The binder covered a broad surface of a GNAT family acetyltransferase from Aerococcus: the edge of the N-terminal strand, the helix beside it, a largely hydrophobic face of the sheet, and neighboring loops bearing charged side chains. The starting design was an 81-residue minibinder.

Target sequence: MVYFCRDQAGQLIGFAALLLEDIISNAYFGPFLSTVYVNPSCRKQGFSYQLVNEIELFAKHIGYTKIYTITQHVGLYEKMNYHFFCQGVDDMGRDVRVLEKNLSIDK

Starting binder sequence: NSPVELIGVDAEELIEALKNAKPDELPPKLKRKYDQLVSLFLEFFKGNKVMKSKIEAIVAAGIRSAVKDILKVVREWVMNQ

Computed backbone of the complex, before any changes:
Amino acid sequence: MVYFCRDQAGQLIGFAALLLEDIISNAYFGPFLSTVYVNPSCRKQGFSYQLVNEIELFAKHIGYTKIYTITQHVGLYEKMNYHFFCQGVDDMGRDVRVLEKNLSIDK
Amino acid sequence: NSPVELIGVDAEELIEALKNAKPDELPPKLKRKYDQLVSLFLEFFKGNKVMKSKIEAIVAAGIRSAVKDILKVVREWVMNQ
């Protein structure tokens, strides 16, 4: 699933994806919250939280109890109740953190 | 401060269908969804010549991995922002 976000003027300001597979080879877990982006001018207005929430609701709707994300950010996803799962290296050799959220706890 | 409009495209449905078909071989309903996904990314990246060119090249190649390839180049762009 890919969600795109438009403002009231109809301009595309961001997107997020739910993917069954992501950039870590041989991952035995999923699905992944991937590719979250909001235009810099629109940040700190809760749009990333809205996109992430819609992805989480969709994942829960299709039967997942957990969701994962791969990030170099610290703090952003932790504020959304994501917790450290493991350390990894992506397809480009970058050190990344894999975070996990339990979907069965929240309504 | 405004309500946002959310537009969903089921990329996993497209990825599954493309295992056995090229984009131009998709049933009309799935072809419209593929075209919608492409159009949304091209609209988002219209001011970015590099990304627009990459996505257009993937579309022009028209191969079974098209949706995965688009998502990969978009993900790499996001990770470098």
């Amino acid at each position: 699933m890919v969600y795109f976000c438009r403002d009231q003027a109809g301009q595309l300001i961001g997107f997020a994806a739910l993917l069954l597979e992501d950039i870590i080879s041989n991952a035995y877990f999923g699905p992944f919250l991937s590719t979250v982006y909001v235009n810099p001018s629109c940040r700190k207005q809760g749009f990333s939280y809205q996109l992430v929430n819609e992805i989480e609701l969709f994942a829960k709707h299709i039967g997942y109890t957990k969701i994962y994300t791969i990030t170099q950010h610290v703090g952003l996803y932790e504020k959304m109740n994501y917790h450290f799962f493991c350390q990894g290296v992506d397809d480009m050799g970058r050190d990344v953190r894999v975070l996990e959220k339990n979907l069965s706890i929240d309504k | 401060n405004s309500p946002v409009e959310l537009i969903g495209v089921d990329a996993e449905e497209l990825i599954e269908a493309l295992k056995n078909a090229k984009p131009d071989e998709l049933p009309p309903k799935l072809k419209r969804k593929y075209d919608q996904l492409v159009s949304l990314f091209l609209e988002f990246f219209k001011g970015n010549k590099v990304m627009k060119s990459k996505i257009e090249a993937i579309v022009a190649a028209g191969i079974r991995s098209a949706v995965k390839d688009i998502l990969k180049v978009v993900r790499e762009w996001v990770m470098n922002q």

All structures and outcomes described here were computed, and none was measured at the bench.

In the starting model, binder E5, I7 and V9 extended the target's sheet through backbone hydrogen bonds to target R6, F4 and V2, respectively. The binder's second helix laid L37, L40, F41 and F44 across the sheet face, while its fourth helix reached target F15, T35 and Y37 and formed salt bridges with target D22 and R94. Each variant was made from the best binder so far, called the parent, and compared with it.

## Variant 1: E5T

It would seem that E5T left predicted affinity for the target where it was. In the binder's strand, E5 had paired with the backbone of target R6 and also rested against that residue. Threonine gave up the packing but kept the hydrogen bond, suggesting that the main chain did the useful work here. The starting design remained the parent.

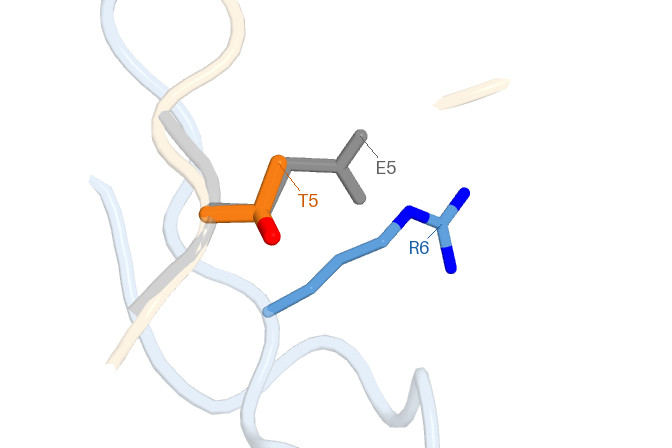
E5T beside target R6, with the old side chain in gray, the new one in orange and the target in blue. Here and below, any dashes link polar atoms that lie close in one sampled model; the text goes by what most predictions agree on, which may be fewer bonds.

## Variant 2: L37F

In the prediction, L37F appeared to be neutral for binding. On the binder's second helix, L37 had lain against target V2 and F4, whereas phenylalanine only grazed V2. The larger ring kept the position hydrophobic but found no additional packing, and the mutation was not kept.

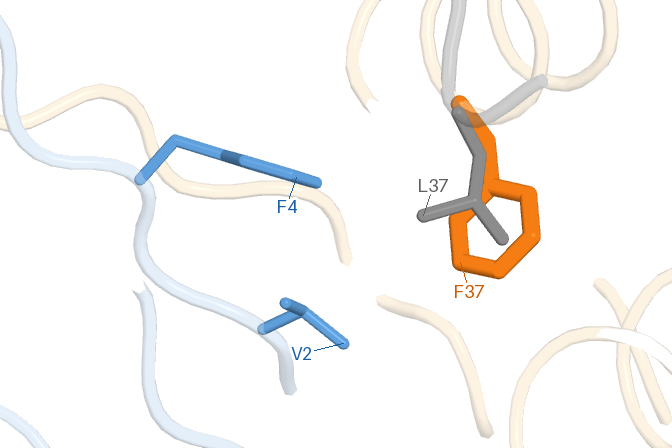
L37F with target V2 and F4.

## Variant 3: F44Y

The F44Y binder was predicted to be about on par with the parent. Binder F44, also on the second helix, sat among target L12, I13, F15, Y37 and N39. Tyrosine preserved all of this packing and added a hydrogen bond to N39. A new hydrogen bond may only repay the cost of removing water from the polar groups involved, which could explain the lack of gain. F44 stayed.

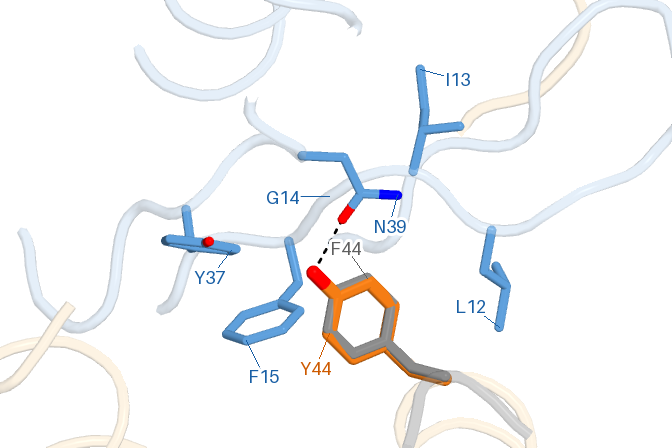
F44Y among target L12, I13, G14, F15, Y37 and N39.

## Variant 4: E12A+L40D

With E12A+L40D in place, the modelled binder appeared to underperform the parent by a wide margin. On the binder's first helix, E12 had touched target L19 and L20 and hydrogen-bonded to the L20 backbone; alanine retained only the packing against L20. Binder L40 had covered target F4 and L12, while aspartate kept F4, lost L12 and formed a salt bridge with target R6.

Elsewhere, binder L37 came away from target V2 and F4, and binder I7 stopped packing against target R6, although binder L6 gained target Q50 and L51. A carboxylate on a hydrophobic patch may have cost more than its salt bridge returned, but its effect could not be separated from that of E12A. Both were discarded.

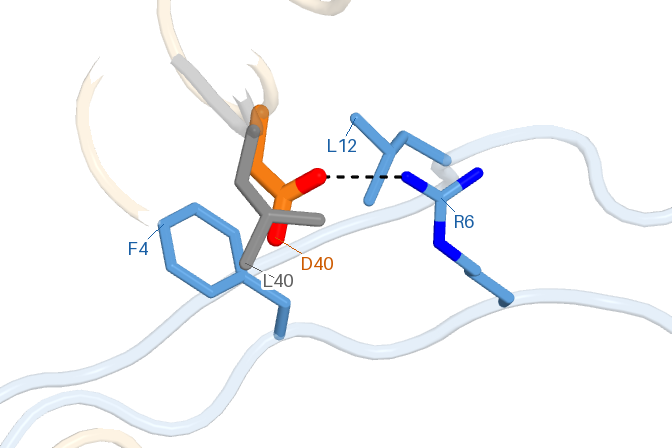
L40D with target F4, R6 and L12.

## Variant 5: E5Q

With E5Q, the computed association with the target seemed to hold. Like threonine, glutamine maintained the backbone hydrogen bond to target R6 without the packing that glutamate had made. Two uncharged replacements had now matched the parent, so the negative charge at binder position 5 looked dispensable. The parent was unchanged.

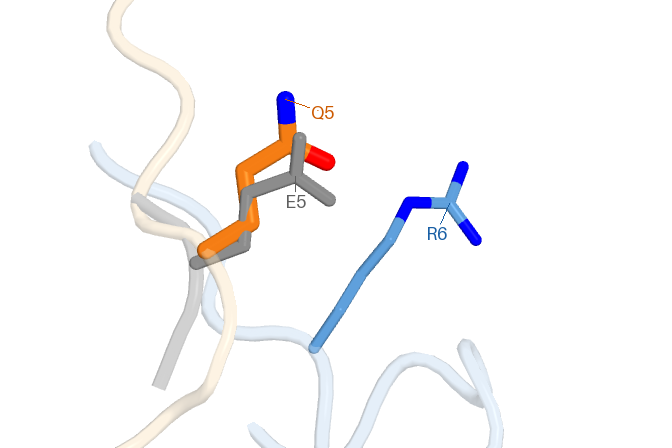
E5Q next to target R6.

## Variant 6: A11S

The predicted effect of A11S on binding was neutral. A11, on the binder's first helix, had only brushed target M1 and V2, and serine added a hydrogen bond to the M1 backbone. Meanwhile, binder F44 lost contact with target N39, and binder E76 lost its salt bridge to target R94. The gain and losses may have offset one another. A11 was retained.

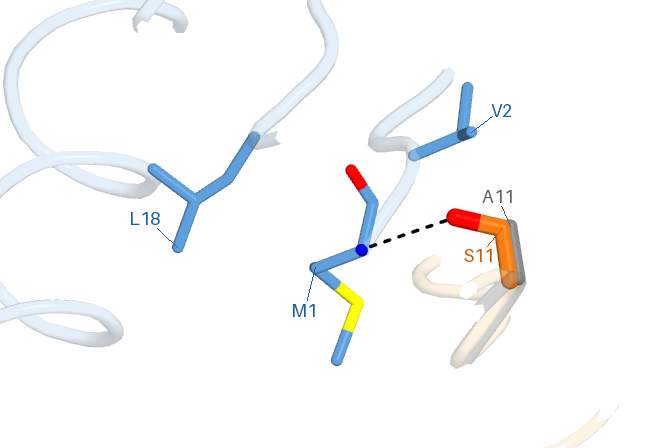
A11S with target M1, V2 and L18.

## Variant 7: W77F

W77F, it would seem, left predicted affinity higher. On the binder's fourth helix, both tryptophan and phenylalanine leaned against target Y37, and a salt bridge appeared elsewhere between binder K68 and target E21. The smaller, wholly nonpolar ring may have suited Y37 better or let the helix settle differently, though the local contact did not show why. This variant became the parent.

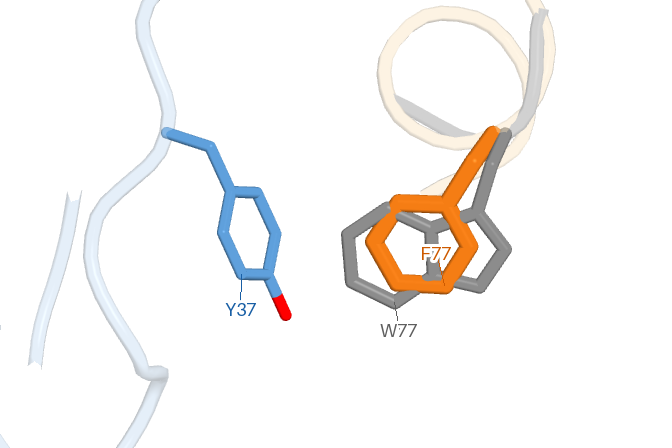
W77F beside target Y37.

## Variant 8: F77Y

By the calculation, F77Y appeared to compromise binding. The ring still met target Y37, but along the same helix binder V74 lost target T35 and binder M79 lost target Q72. Tryptophan and tyrosine are both larger than phenylalanine and both carry a polar group, so either feature might have interfered with the seating of this helix. The parent kept F77.

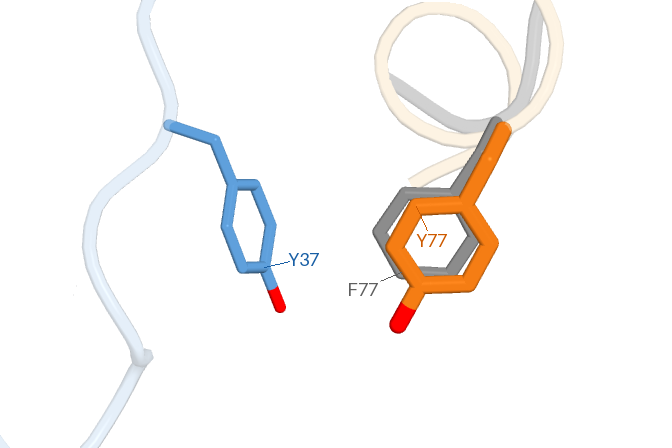
F77Y beside target Y37.

## Variant 9: N20D+K46G

The N20D+K46G binder was predicted to be tighter than the parent. Both positions lay in binder loops, and neither made a lasting contact with the target before or after, so the contacts did not explain the gain. Glycine can ease a tight turn, and together the mutations made the binder more negative, but neither was tested alone. Both were carried forward with W77F as the new parent.

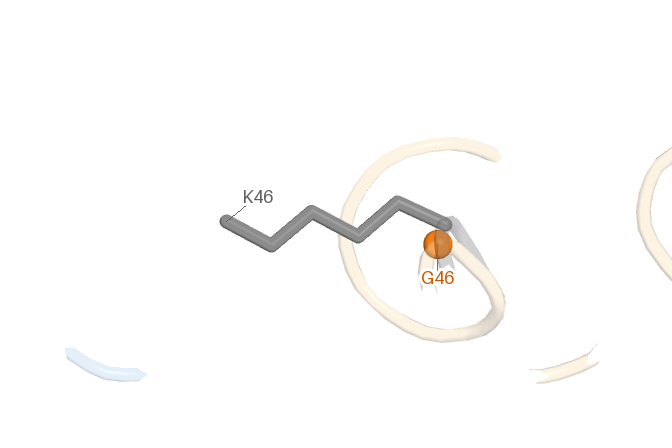
K46G, with no target residue near enough to be drawn.

## Variant 10: E43D

With E43D in place, the binder appeared to match the parent in predicted binding. E43, on the binder's second helix, had formed a salt bridge with target R6 and touched target L12. The shorter aspartate kept L12 but lost the bridge, and binder E5 also stopped packing against R6. This ion pair apparently contributed little, as is common where water competes for the charges. The mutation was not adopted.

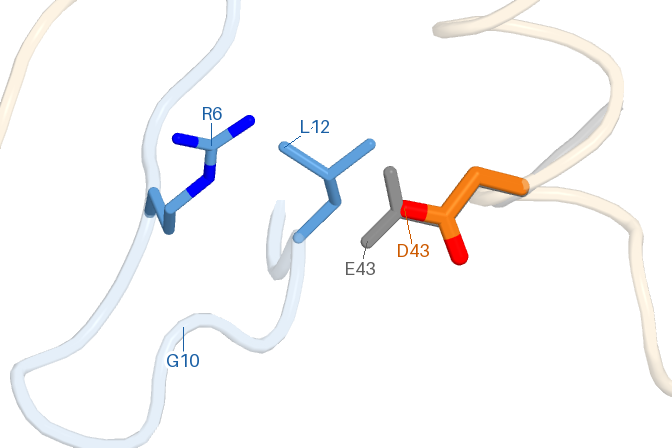
E43D with target R6, G10 and L12.

## Variant 11: P3M

With P3M, the modelled association seemed to hold steady. In the binder's N-terminal loop, proline had rested on target Q8; methionine instead reached target C5, F47 and Q50. Restraining a flexible side chain near the end of the chain may have cost as much as the new packing supplied. P3 remained in the parent.

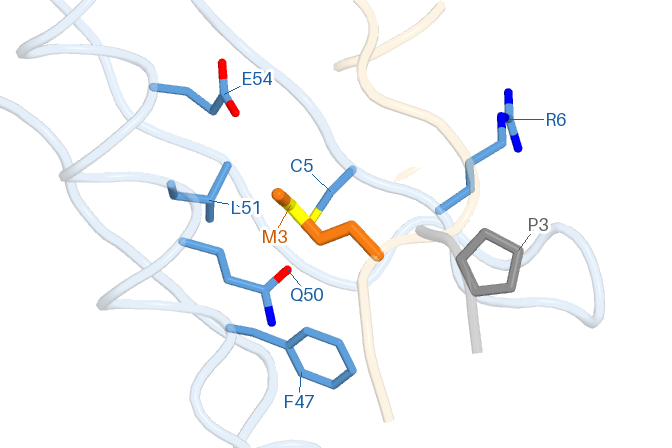
P3M with target C5, R6, F47, Q50, L51 and E54, the old binder laid onto the new pose.

## Variant 12: L40K

The computed effect of L40K on binding was detrimental. Lysine still lay against target F4 and L12, as leucine had, but brought a positive charge close to target R6. Binder I7 lost its packing against R6, while binder L6 gained target L51. Repulsion may have contributed, but since the variant containing L40D had also fared badly, the simpler inference was that this site preferred a nonpolar side chain to either charge. L40 stayed.

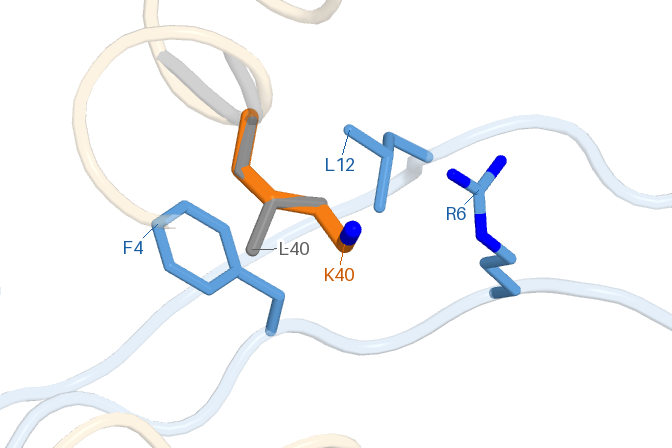
L40K with target F4, R6 and L12.

## Variant 13: A11D+F44Y

It would seem that A11D+F44Y left predicted affinity much lower. Aspartate pressed against target M1 and V2, which alanine had only skimmed, and hydrogen-bonded to the M1 backbone. Tyrosine again kept the phenylalanine's contacts and bonded to target N39. On the binder's fourth helix, L71 lost target L19, V74 lost target T35 and R75 lost its salt bridge to target D22, although M79 gained a backbone hydrogen bond to target R94.

F44Y alone had been neutral in an earlier parent, which cast suspicion on A11D or on the combination. A charged group at position 11 might have shifted the binder in a way that small, neutral serine had not. Neither mutation was kept.

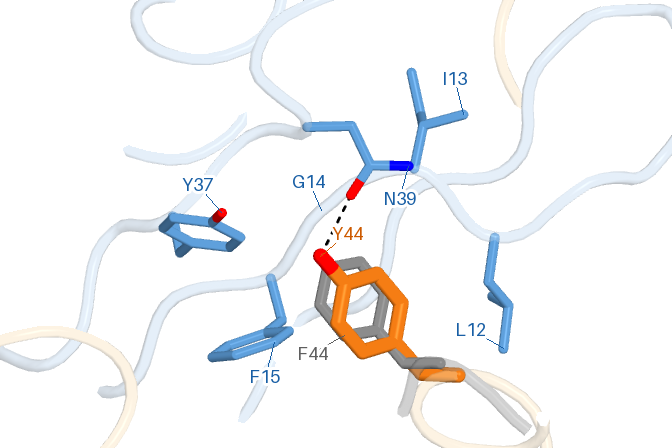
F44Y with target L12, I13, G14, F15, Y37 and N39.

## Variant 14: L37A+V74R

In the prediction, L37A+V74R appeared to compromise binding severely. In the parent, binder L37 had covered target V2 and F4, and binder V74 had sat against target F15 and T35. The variant could not be placed reliably on the target, so its contacts were unknown. Trimming one hydrophobic side chain while replacing another with a long, charged one plausibly unsettled both helices, but the share of each was unresolved. The parent stood.

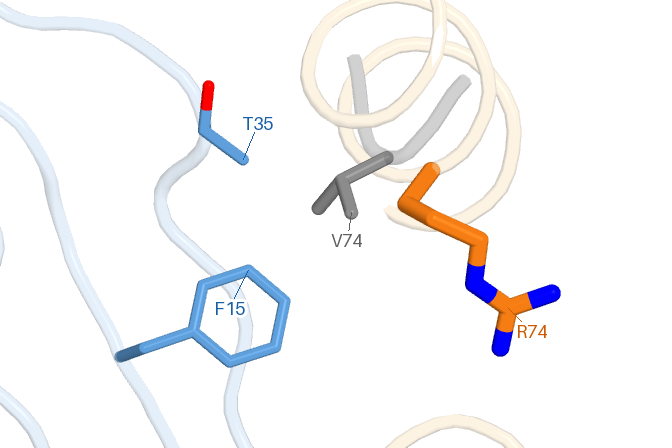
V74R with target F15 and T35, the variant laid onto the earlier design's pose.

## Variant 15: G8P

The G8P binder was expected to bind about as well as the parent. G8, in the binder's strand, had made only glancing contact with target M1, V2 and Y3. Proline packed against M1 and Y3, while binder V9 gained target F4 and binder D10 gained target M1. Proline often fits strands poorly, which may have cancelled the benefit of the added contact. It was not carried forward.

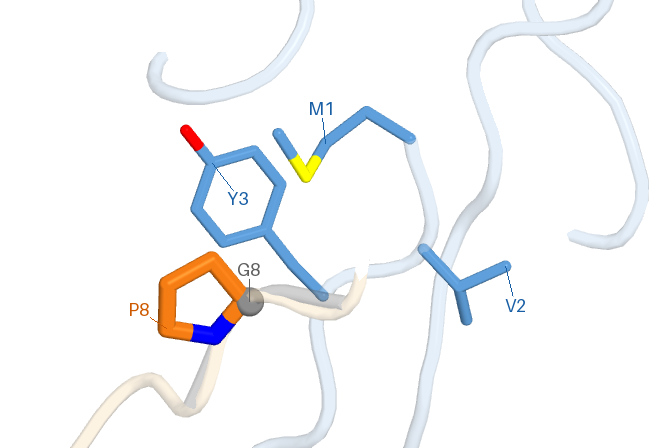
G8P with target M1, V2 and Y3.

## Variant 16: L71A

With L71A in place, the binder appeared to fall far short of the parent in predicted binding. L71, on the binder's fourth helix, had rested against target L19, whereas alanine made no consistent contact. Binder R75, a turn away, also lost a hydrogen bond to target S34. This single mutation suggested that the leucine's bulk both covered L19 and helped hold the helix in position. L71 was retained.

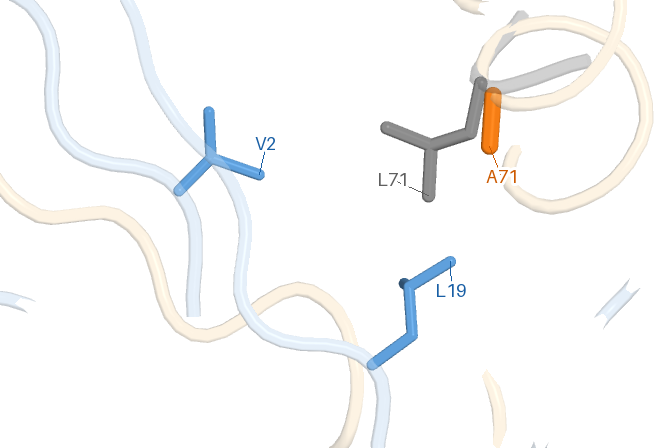
L71A with target V2 and L19.

## Variant 17: L6K+E12K

With L6K+E12K, the modelled association seemed to deteriorate sharply. In the binder's strand, L6 had touched target C5 and E54; lysine lost C5 but stayed against E54 and formed a salt bridge with it. At binder position 12, lysine lost both the packing and the hydrogen bond that glutamate had made with target L20.

Binder K68 and R75 also lost their salt bridges to target E21 and D22, and binder L71 left target L19. R75 paired with target D91 instead, and binder E76 came close to that same negative charge. Both variants that replaced E12 had fared far worse, but each carried a second mutation, so its importance remained an inference. The pair was discarded.

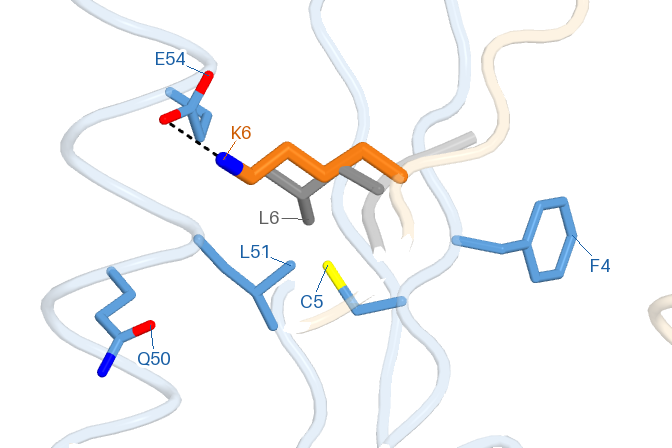
L6K with target F4, C5, Q50, L51 and E54.

## The final design

The best design was variant 9, carrying N20D+K46G+W77F relative to the start. It was predicted to bind far better than the starting design, and its interface was modelled with confidence.

Final binder sequence: NSPVELIGVDAEELIEALKDAKPDELPPKLKRKYDQLVSLFLEFFGGNKVMKSKIEAIVAAGIRSAVKDILKVVREFVMNQ

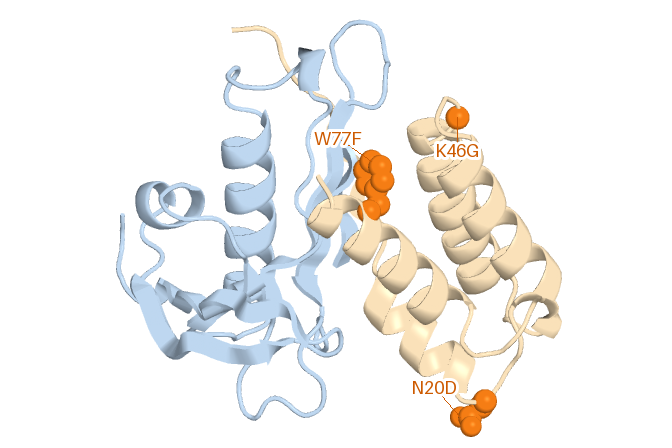
The whole final complex, with the target in pale blue, the binder in pale orange and the side chains that differ from the start as orange spheres.

## What the target wanted

The predictions favored a binder that paired with the target's edge strand through the backbone of positions 5, 7 and 9 and covered the adjoining surface with nonpolar side chains. The clearest preferences were leucine at binder position 71 against target L19, leucine at 40 against target F4 and L12, and phenylalanine over tryptophan or tyrosine at 77 against target Y37. Binder position 37 accepted leucine or phenylalanine, and 44 accepted phenylalanine or tyrosine when changed alone. Binder F41, F45 and V78 covered target F15 but were never varied. Paired mutations gave less direct support for keeping binder L6, E12, V74 and a small, neutral residue at 11, and for D20 with G46 in the binder's loops.

The predictions disfavored shortening binder L71 and placing charge on hydrophobic contacts, and new salt bridges did not rescue the variants that made them. Extra hydrogen bonds or packing at binder positions 3, 8, 11 and 44 brought no gain. Several of the poorer variants lost contacts along the binder's fourth helix, even when mutated elsewhere, so the predictions favored keeping that helix seated against target L19, T35 and Y37.